Student: The site I'm asking about, on a bacterial NAD-dependent epimerase/dehydratase domain-containing protein, poses a mixed chemical problem. Much of it is greasy and aromatic, yet positive charges sit along one side and exposed backbone offers hydrogen bonds. The binder is a nanobody, which must cover the grease without leaving polar groups stranded. Here are the sequences.
Target: MLLEEMAAGTVEALIGRAPEFYGPGKTKSWSNVLVFDRIRAGKRPFVPVSASTRRSLIWTPDAGRALALLGNTPDAFGQTWHLPIDQNRLTYRQMIEIASQVTDRKIRYTVLPRAAFVAGARFVPALREANELLPRYRGDNLFDTSRFAERFPDFRVTSYRRGIEEILTQS
Starting nanobody: QVQLQESGGGLVQAGGSLRLSCAASGNIFDIIAMGWYRQAPGKEREFVAGIDHFSTGYADSVKGRFTISRDNAKNTVYLQMNSLKPEDTAVYYCAAYLLPSLRLYWGQGTQVTVSS

Predicted starting complex, target first:
């Protein structure tokens, strides 16, 4: 990230780490491609690996706001930050139930097994990288952002419900 | 459930260029990646280039010479092939990777012949 280079005068850097993104518009993430964008289009969502483990997702606009804040905060440099997320983590089953409520539709989904993504990695460039991350989908993804929250207590994150509502009601 | 129509093959001299096209129709929303394989006589079908929602990828033998791109409005992918060599001679197949089967679906192929 550019901020990392700006801070690295003595090998100290500003590093922002994020879990998987989700967001409005054409957000480029597997959660958007497989789940949220399909629901918005009236198509059956495909849940990667497990619908019953909790996920940590970062709202793309919140990530942008957080990076801007860190970049304008001189004492943030020389450190690693986990960018802020809604800590009320949900499973994909729970996120799809929210989507059902928002759209007033019953939404059936299909869980895609890990083996299917391994087979696709030979052809799909992005799946090569994702295959190294697939074992993480079998367990809860507990991305800790408490340090950011302690430093910036007034920073408000978008809740998962609000983010899902925005994806599904945008035109 | 998806149809793939290739075009743009032909005969070209070494050092020349061709552009292949692959138009997708049918259940295109389930396509998560498209791309190209090729098969020379007596050889196994090999990956050439792929494009998904996030990125592109190339076989080492074509990097820097071939470029894959996509026109989402036309549901068409292109393979721009520059600096062609005789060893690029093959039948080029468009392929699509679809949900939920997670299998490759193939076009009929288009012949590319590079003469020295």
């Amino acid at each position: 990230m550019l901020l990392e280079e700006m801070a690295a005068g003595t090998v100290e850097a500003l590093i922002g780490r994020a879990p998987e993104f989700y967001g409005p518009g054409k957000t480029k993430s597997w959660s958007n491609v497989l789940v949220f964008d399909r629901i918005r289009a009236g198509k059956r969502p495909f849940v990667p690996v497990s619908a019953s483990t909790r996920r940590s997702l970062i709202w793309t606009p919140d990530a942008g706001r957080a990076l801007a804040l860190l970049g304008n905060t001189p004492d943030a440099f020389g450190q690693t930050w986990h960018l802020p997320i809604d800590q009320n983590r949900l499973t994909y089953r729970q996120m799809i139930e929210i989507a059902s409520q928002v759209t007033d539709r019953k939404i059936r989904y299909t869980v895609l097994p890990r083996a299917a993504f391994v087979a696709g990695a030979r052809f799909v460039p992005a799946l090569r990288e994702a295959n190294e991350l697939l074992p993480r989908y079998r367990g809860d993804n507990l991305f800790d952002t408490s340090r950011f929250a302690e430093r910036f207590p007034d920073f408000r994150v978008t809740s998962y419900r609000r983010g899902i509502e925005e994806i599904l009601t945008q035109s | 459930q998806v149809q793939l129509q290739e075009s743009g093959g032909g005969l070209v001299q070494a050092g020349g260029s061709l552009r292949l096209s692959c138009a997708a129709s049918g259940n295109i929303f389930d396509i998560i990646a498209m791309g190209w394989y090729r098969q020379a006589p007596g050889k196994e079908r090999e990956f050439v280039a792929g494009i998904d929602h996030f990125s592109t990828g190339y076989a080492d033998s074509v990097k820097g010479r071939f470029t894959i791109s996509r026109d989402n409005a036309k549901n068409t992918v292109y393979l721009q092939m520059n600096s062609l060599k005789p060893e690029d001679t093959a039948v080029y197949y468009c392929a699509a990777y679809l949900l939920p089967s997670l299998r490759l679906y193939w076009g009929q192929g288009t012949q590319v012949t590079v003469s020295s």

Tutor: Number both by counting along each chain, not by an antibody scheme. Bear in mind that the structures and the binding outcomes are all computed estimates, and only experiments could confirm them. In the starting model, binder F54 covers the target's W30 and V33, several binder residues surround the target's F123, and binder D30 pairs with the target's R38.

Student: Trial 1 is F29Y/L102R. In CDR1, F29 touches the target's R38, A41 and K43; in CDR3, L102 touches A116. Does F29Y/L102R weaken or strengthen predicted binding to the target?

Tutor: Neither; it's predicted to hold about steady, so the start remains the best design so far. Y29 still touches A41 and K43, and its backbone hydrogen-bonds to R38. R102 stays on A116. The modelled pose shifts, though: Y97 loses F123 and V124, and L99 loses F46, while A33 and D52 gain L127. Perhaps these gains and losses roughly cancel.

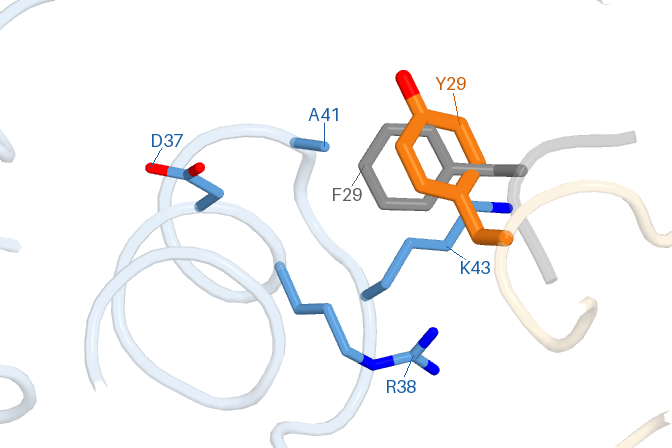
F29Y, with the old side chain in gray, the new one in orange and the target's D37, R38, A41 and K43 in blue. The close-ups each come from a single predicted structure, whose polar contacts are dashed; the description keeps to bonds found in a majority of the models.

Student: Trial 2 is D52T/F54H/L104Y. In CDR2, D52 touches the target's V124 and P125, and its side chain hydrogen-bonds to the backbone of A126. F54 covers K28, S29, W30, V33 and A126, and CDR3's L104 touches F123. Any predicted binding benefit?

Tutor: None. It's a large predicted liability, and the start stays in place. The model doesn't settle on a reliable placement, so there are no new contacts to read. One likely factor is that histidine, smaller and more polar than phenylalanine, suits the greasy W30 and V33 less well.

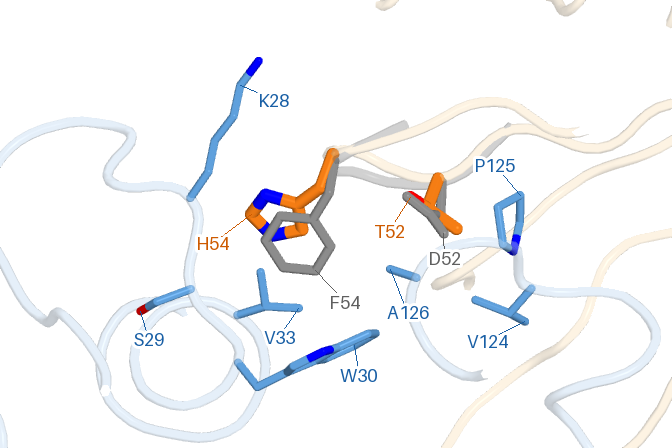
F54H and D52T laid onto the earlier design's pose, near the target's K28, S29, W30, V33, V124, P125 and A126.

Student: Trial 3 is G35Y/G57T/L99I. G35 only grazes the target's F123, G57 only grazes P125, and L99 sits against F46. Does the G35Y/G57T/L99I variant enhance predicted binding of the binder to the target?

Tutor: No, it is predicted to reduce binding by a wide margin, and the start is kept. Again the modelled placement can't be trusted. Tyrosine puts a large ring where glycine had no side chain at all, so crowding is a plausible cause, though the three swaps can't be separated.

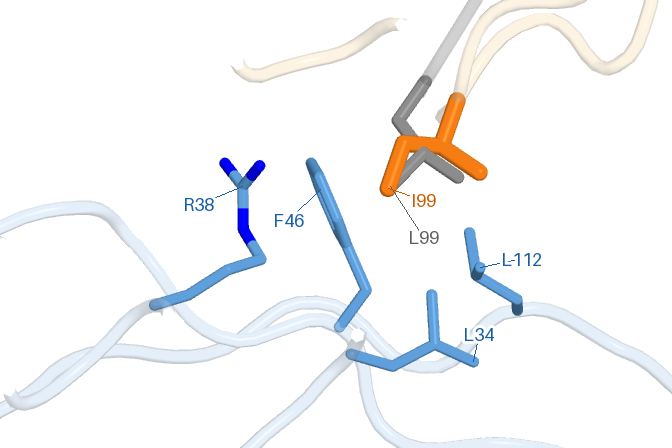
L99I, with the target's L34, R38, F46 and L112.

Student: Trial 4 is F29P/G50A/L99Y. F29 touches the target's R38, A41 and K43, G50 grazes F123 and P125, and L99 touches F46. Does this weaken or strengthen predicted binding?

Tutor: It weakens it, by the prediction, though less drastically than the last two. The start is still the best design so far. No dependable contacts emerge for the new residues. Proline lacks the aromatic ring that F29 lays beside R38 and K43, which may contribute.

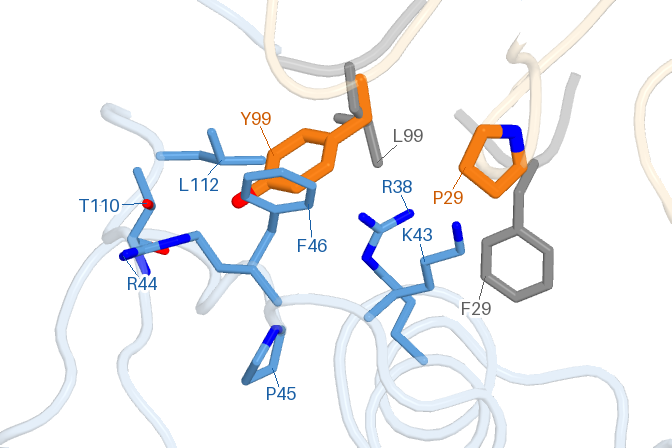
L99Y and F29P laid onto the earlier design's pose, near the target's R38, K43, R44, P45, F46, T110 and L112.

Student: Trial 5 is I32L/H53P. I32, in CDR1, has no lasting contact with the target, while CDR2's H53 touches V33. Any predicted binding benefit from I32L/H53P?

Tutor: Yes, a plain predicted benefit, so both swaps are carried forward. L32 now reaches the target's W30 and V124, and P53 keeps the contact with V33. F29's backbone also gains a hydrogen bond to R38. The added greasy contact from L32 probably helps, but the pair was tried together, so neither swap can claim the credit.

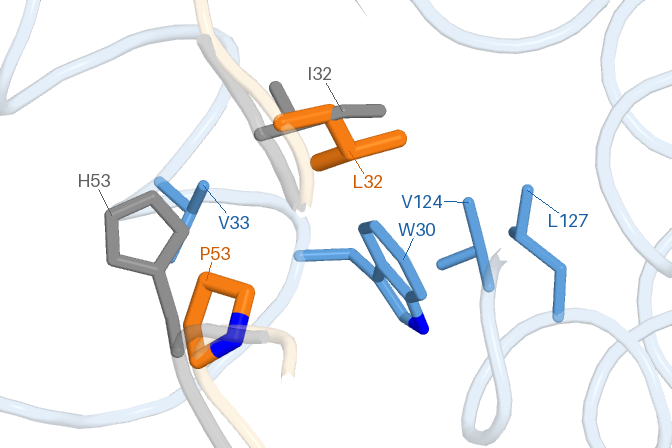
I32L and H53P, with the target's W30, V33, V124 and L127.

Student: Trial 6 builds on that with A33R/D52E. A33 touches the target's V124. D52 touches V124 and A126, and its side chain hydrogen-bonds to A126's backbone. Does the A33R/D52E variant enhance predicted binding?

Tutor: No, the prediction is a large loss, and the I32L/H53P design stays. No placement is reliable enough to show what R33 or E52 touches. Arginine is long and charged where a small alanine met greasy V124, a likely mismatch. E52 keeps the negative charge but is longer, and its share of the loss is unknown.

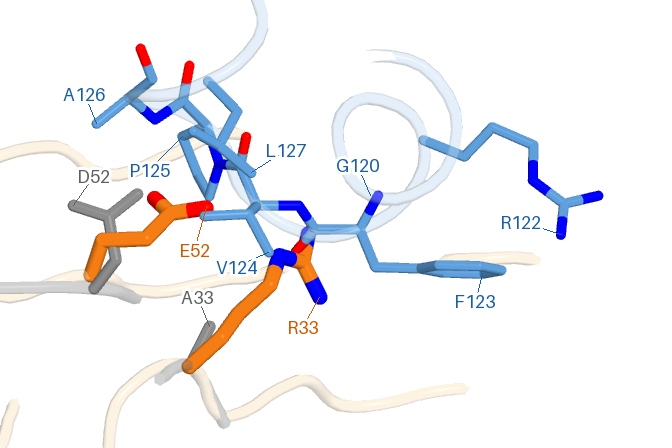
D52E and A33R laid onto the earlier design's pose, near the target's G120, R122, F123, V124, P125, A126 and L127.

Student: Trial 7 is D30N/S55I/L99V. D30 makes a salt bridge with the target's R38, S55's side chain hydrogen-bonds to the backbone of A126, and L99 touches F46 and L112. Does this weaken or strengthen predicted binding?

Tutor: It weakens it, according to the prediction, and the best design so far is unchanged. N30 still hydrogen-bonds to R38 and touches F46, I55 lies against A126 and E129, and V99 keeps both its contacts. L32 loses V124. Asparagine is neutral, so it can't replace the salt bridge with R38, and that may be part of the cost.

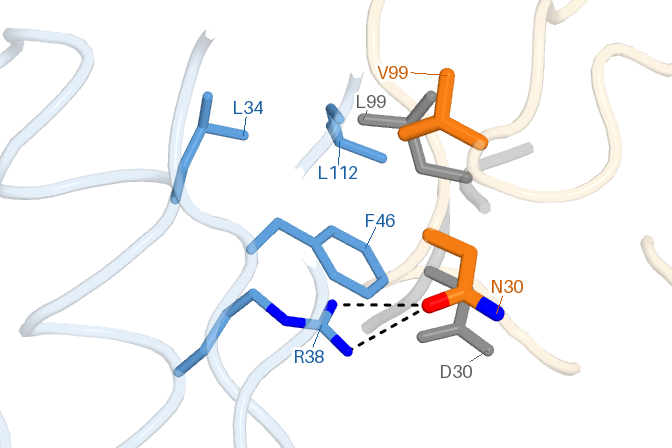
L99V and D30N, with the target's L34, R38, F46 and L112.

Student: Trial 8 is L32M/P53Y/L99I. L32 touches the target's W30 and V124, P53 touches V33, and L99 touches F46 and L112. Any predicted binding benefit?

Tutor: None; a large predicted drop, so nothing is carried forward. The model gives no trustworthy position for the three new side chains. All of them can make greasy contacts, so loss of greasiness alone doesn't explain the result, and the contacts offer no better answer.

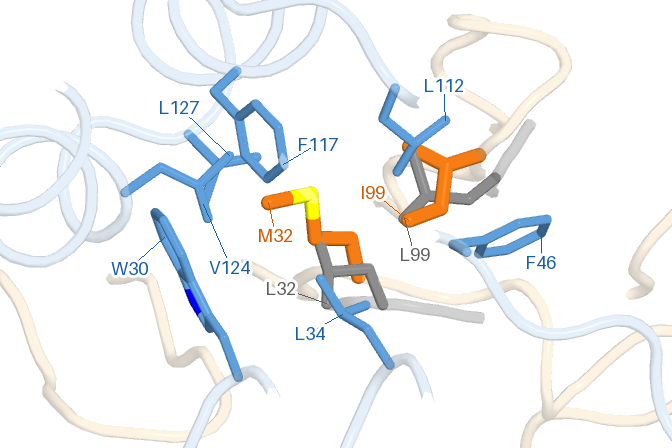
L32M and L99I, with the target's W30, L34, F46, L112, F117, V124 and L127.

Student: Trial 9 is I51M/P53G. I51 just grazes the target's P125, and P53 touches V33. Does the I51M/P53G variant enhance predicted binding?

Tutor: No, it is predicted to reduce binding heavily, and the I32L/H53P design remains the one to beat. The new contacts can't be read with confidence. Glycine has no side chain to rest on V33, which may matter, although I51M changed alongside it.

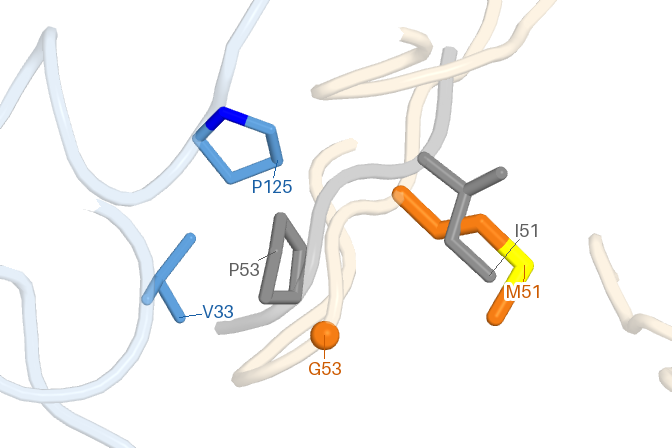
P53G and I51M, with the target's V33 and P125.

Student: Trial 10 is D52L/Y97F. D52 touches V124 and A126 and hydrogen-bonds through its side chain to A126's backbone. In CDR3, Y97 does likewise to A116's backbone and touches G120 and V124. Does D52L/Y97F weaken or strengthen predicted binding?

Tutor: It weakens it in the prediction, so the best design so far stands. This time there is a pose to read, and it has shifted. L52 touches the target's G120, V124 and L127, and F97 touches A116, A119 and F123. Y37 gains a side-chain hydrogen bond to R122's backbone, but F29 loses its contacts with R38, A41 and K43. Neither new side chain can make the hydrogen bond its predecessor made, so the added greasy contact may not repay the loss.

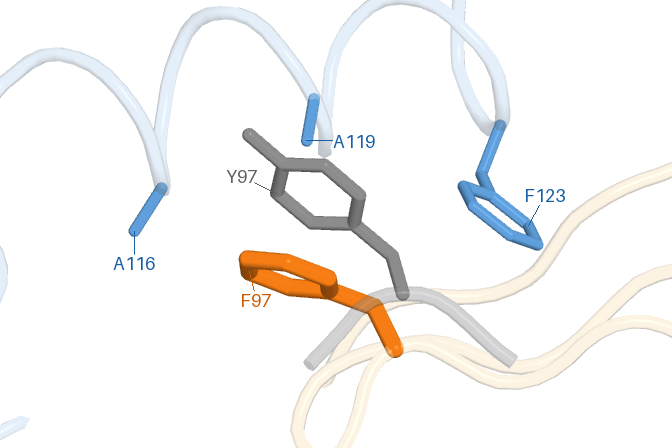
Y97F, with the old binder laid onto the new pose, near the target's A116, A119 and F123.

Student: Trial 11 is G50E/D52R. G50 grazes the target's F123 and P125, and D52 has the contacts we just discussed. Any predicted binding benefit from G50E/D52R?

Tutor: None; a severe predicted liability, and the swaps are dropped. The model can't place E50 or R52 reliably. Both put a longer charged chain beside mostly greasy residues, which is a reasonable suspect.

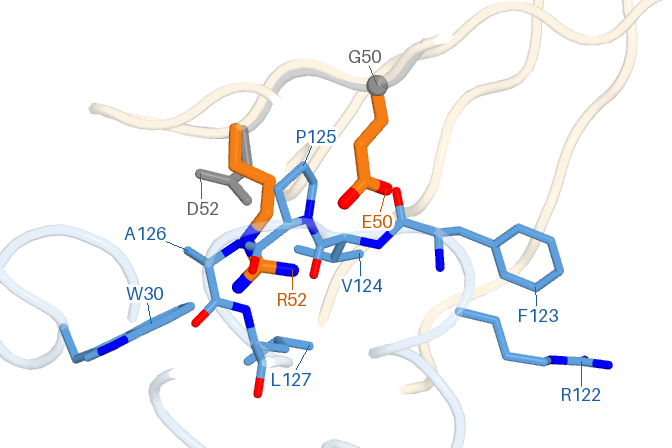
D52R and G50E laid onto the earlier design's pose, near the target's W30, R122, F123, V124, P125, A126 and L127.

Student: Trial 12 is F54T/S55D. F54 covers the target's K28, S29, W30, V33 and A126, while S55's side chain hydrogen-bonds to A126's backbone. Does the F54T/S55D variant enhance predicted binding?

Tutor: No, binding is predicted to fall sharply, and the best design so far is untouched. No firm contacts can be assigned to T54 or D55. Threonine is too small to cover what a phenylalanine ring covers, so lost contact around W30 and V33 is the likeliest inference.

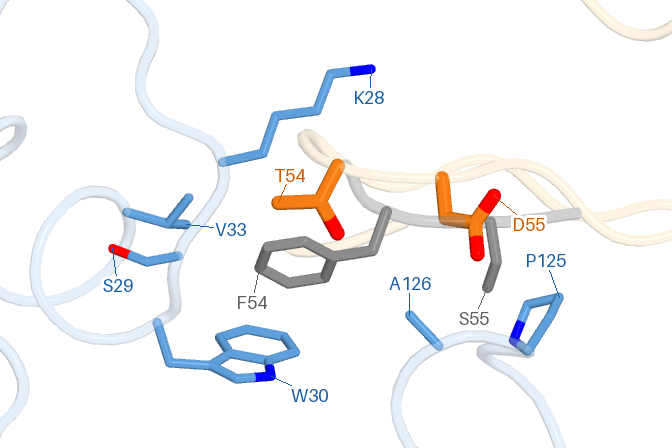
F54T and S55D, with the target's K28, S29, W30, V33, P125 and A126.

Student: Trial 13 is P53L/L102N. P53 touches the target's V33, and L102 touches A116. Does this weaken or strengthen predicted binding?

Tutor: It weakens it greatly, by the prediction, so P53 and L102 both stay. The model is unsure where the new residues go. Leucine is as greasy as proline, so greasiness at 53 isn't the whole story, and the contacts don't say what is.

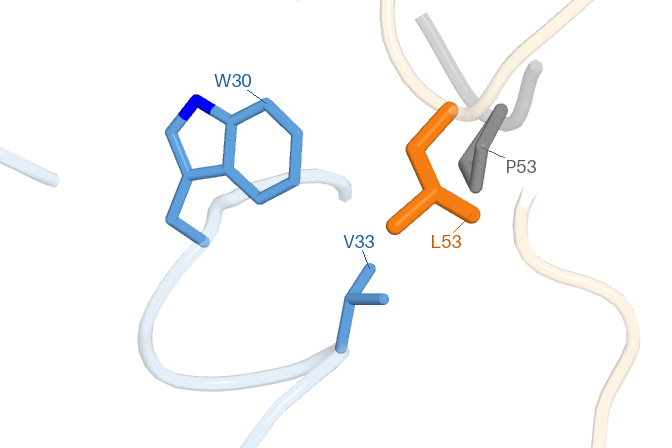
P53L laid onto the earlier design's pose, near the target's W30 and V33.

Student: Trial 14 is Y97F/L98M/L102G. Y97's side chain hydrogen-bonds to the backbone of A116 and touches G120 and V124. L98 has no lasting target contact, and L102 touches A116. Any predicted binding benefit?

Tutor: Yes, a large predicted benefit, and all three swaps join I32L/H53P in the best design so far. F97 touches the target's G120, F123 and V124, M98 still has no lasting contact, and G102 only grazes A119. D52 gains P125. An aromatic ring without a hydroxyl may suit greasy F123 and V124, but Y97F also appeared in trial 10, beside D52L, and lost. Its value seems to depend on its companions.

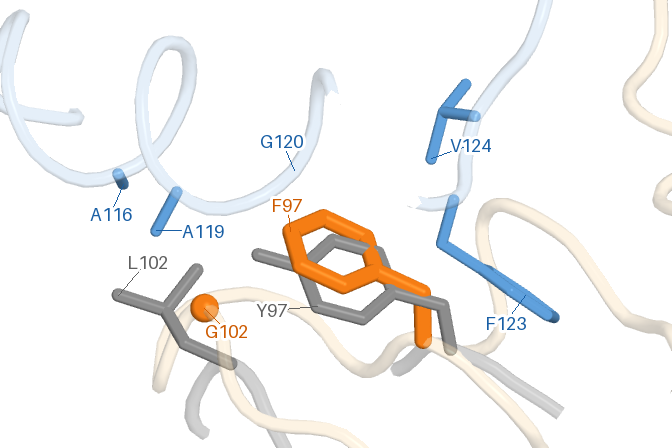
Y97F and L102G, with the target's A116, A119, G120, F123 and V124.

Student: Trial 15 is L32I/A33V. L32 touches the target's W30 and V124, and A33 touches F123 and V124. Does the L32I/A33V variant enhance predicted binding?

Tutor: No, it is predicted to reduce binding by a wide margin, and neither swap is kept. No reliable contacts can be given for I32 or V33. Valine adds bulk where a small alanine fits between the binder and F123, so crowding is possible, but I32 could be equally to blame.

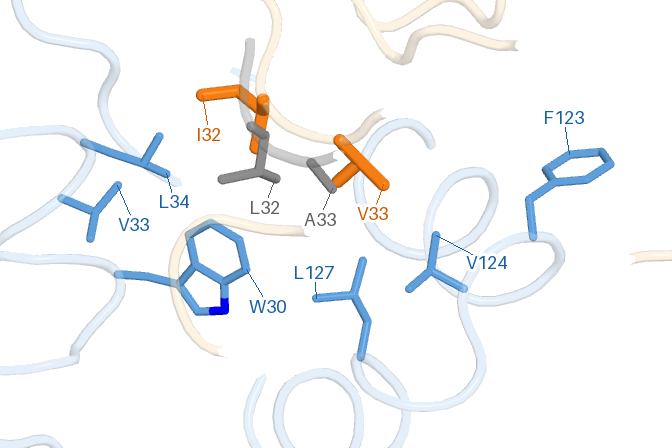
L32I and A33V, with the target's W30, V33, L34, F123, V124 and L127.

Student: So which design comes out on top overall?

Tutor: The one from trial 14, which carries I32L/H53P/Y97F/L98M/L102G and is predicted to bind far better than the start. Confidence in its modelled interface is only moderate.
Final design: QVQLQESGGGLVQAGGSLRLSCAASGNIFDILAMGWYRQAPGKEREFVAGIDPFSTGYADSVKGRFTISRDNAKNTVYLQMNSLKPEDTAVYYCAAFMLPSGRLYWGQGTQVTVSS

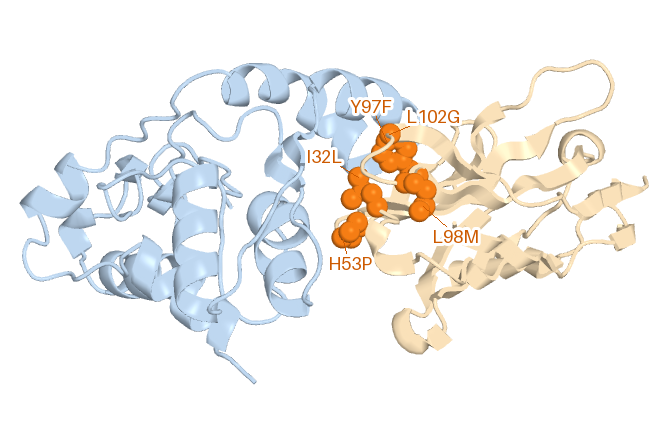
The whole final complex, target in pale blue and binder in pale orange, with the side chains that differ from the start as orange spheres.

Student: What does this target want from a binder, then?

Tutor: The predictions favor a greasy, well-fitted core with a few exact polar contacts. F54 is the broad aromatic cover for the target's K28, W30 and V33, and both polar replacements came in losing sets. Around F123 and V124, they favor a small alanine at 33 and phenylalanine at 97, provided D52 stays. L99 serves F46 and L112; isoleucine, valine and tyrosine there all sat in losing sets.

Student: And the polar positions?

Tutor: Keep D30 for its salt bridge with R38, and D52 for its hydrogen bond to A126's backbone. Threonine, glutamate, leucine and arginine at 52 all came in losing combinations, so neither charge nor greasiness alone seems to replace aspartate.

Student: What should I avoid?

Tutor: Avoid bulk or charge at 33, and side chains on the glycines at 35 and 50. Leave L32 and P53 alone, since every later change there was in a losing set. Position 102 is less clear: arginine came in a steady pair, asparagine in a losing one and glycine in a winning set. Treat all of this as guidance rather than proof, because every trial combined swaps and none isolates a single residue's effect.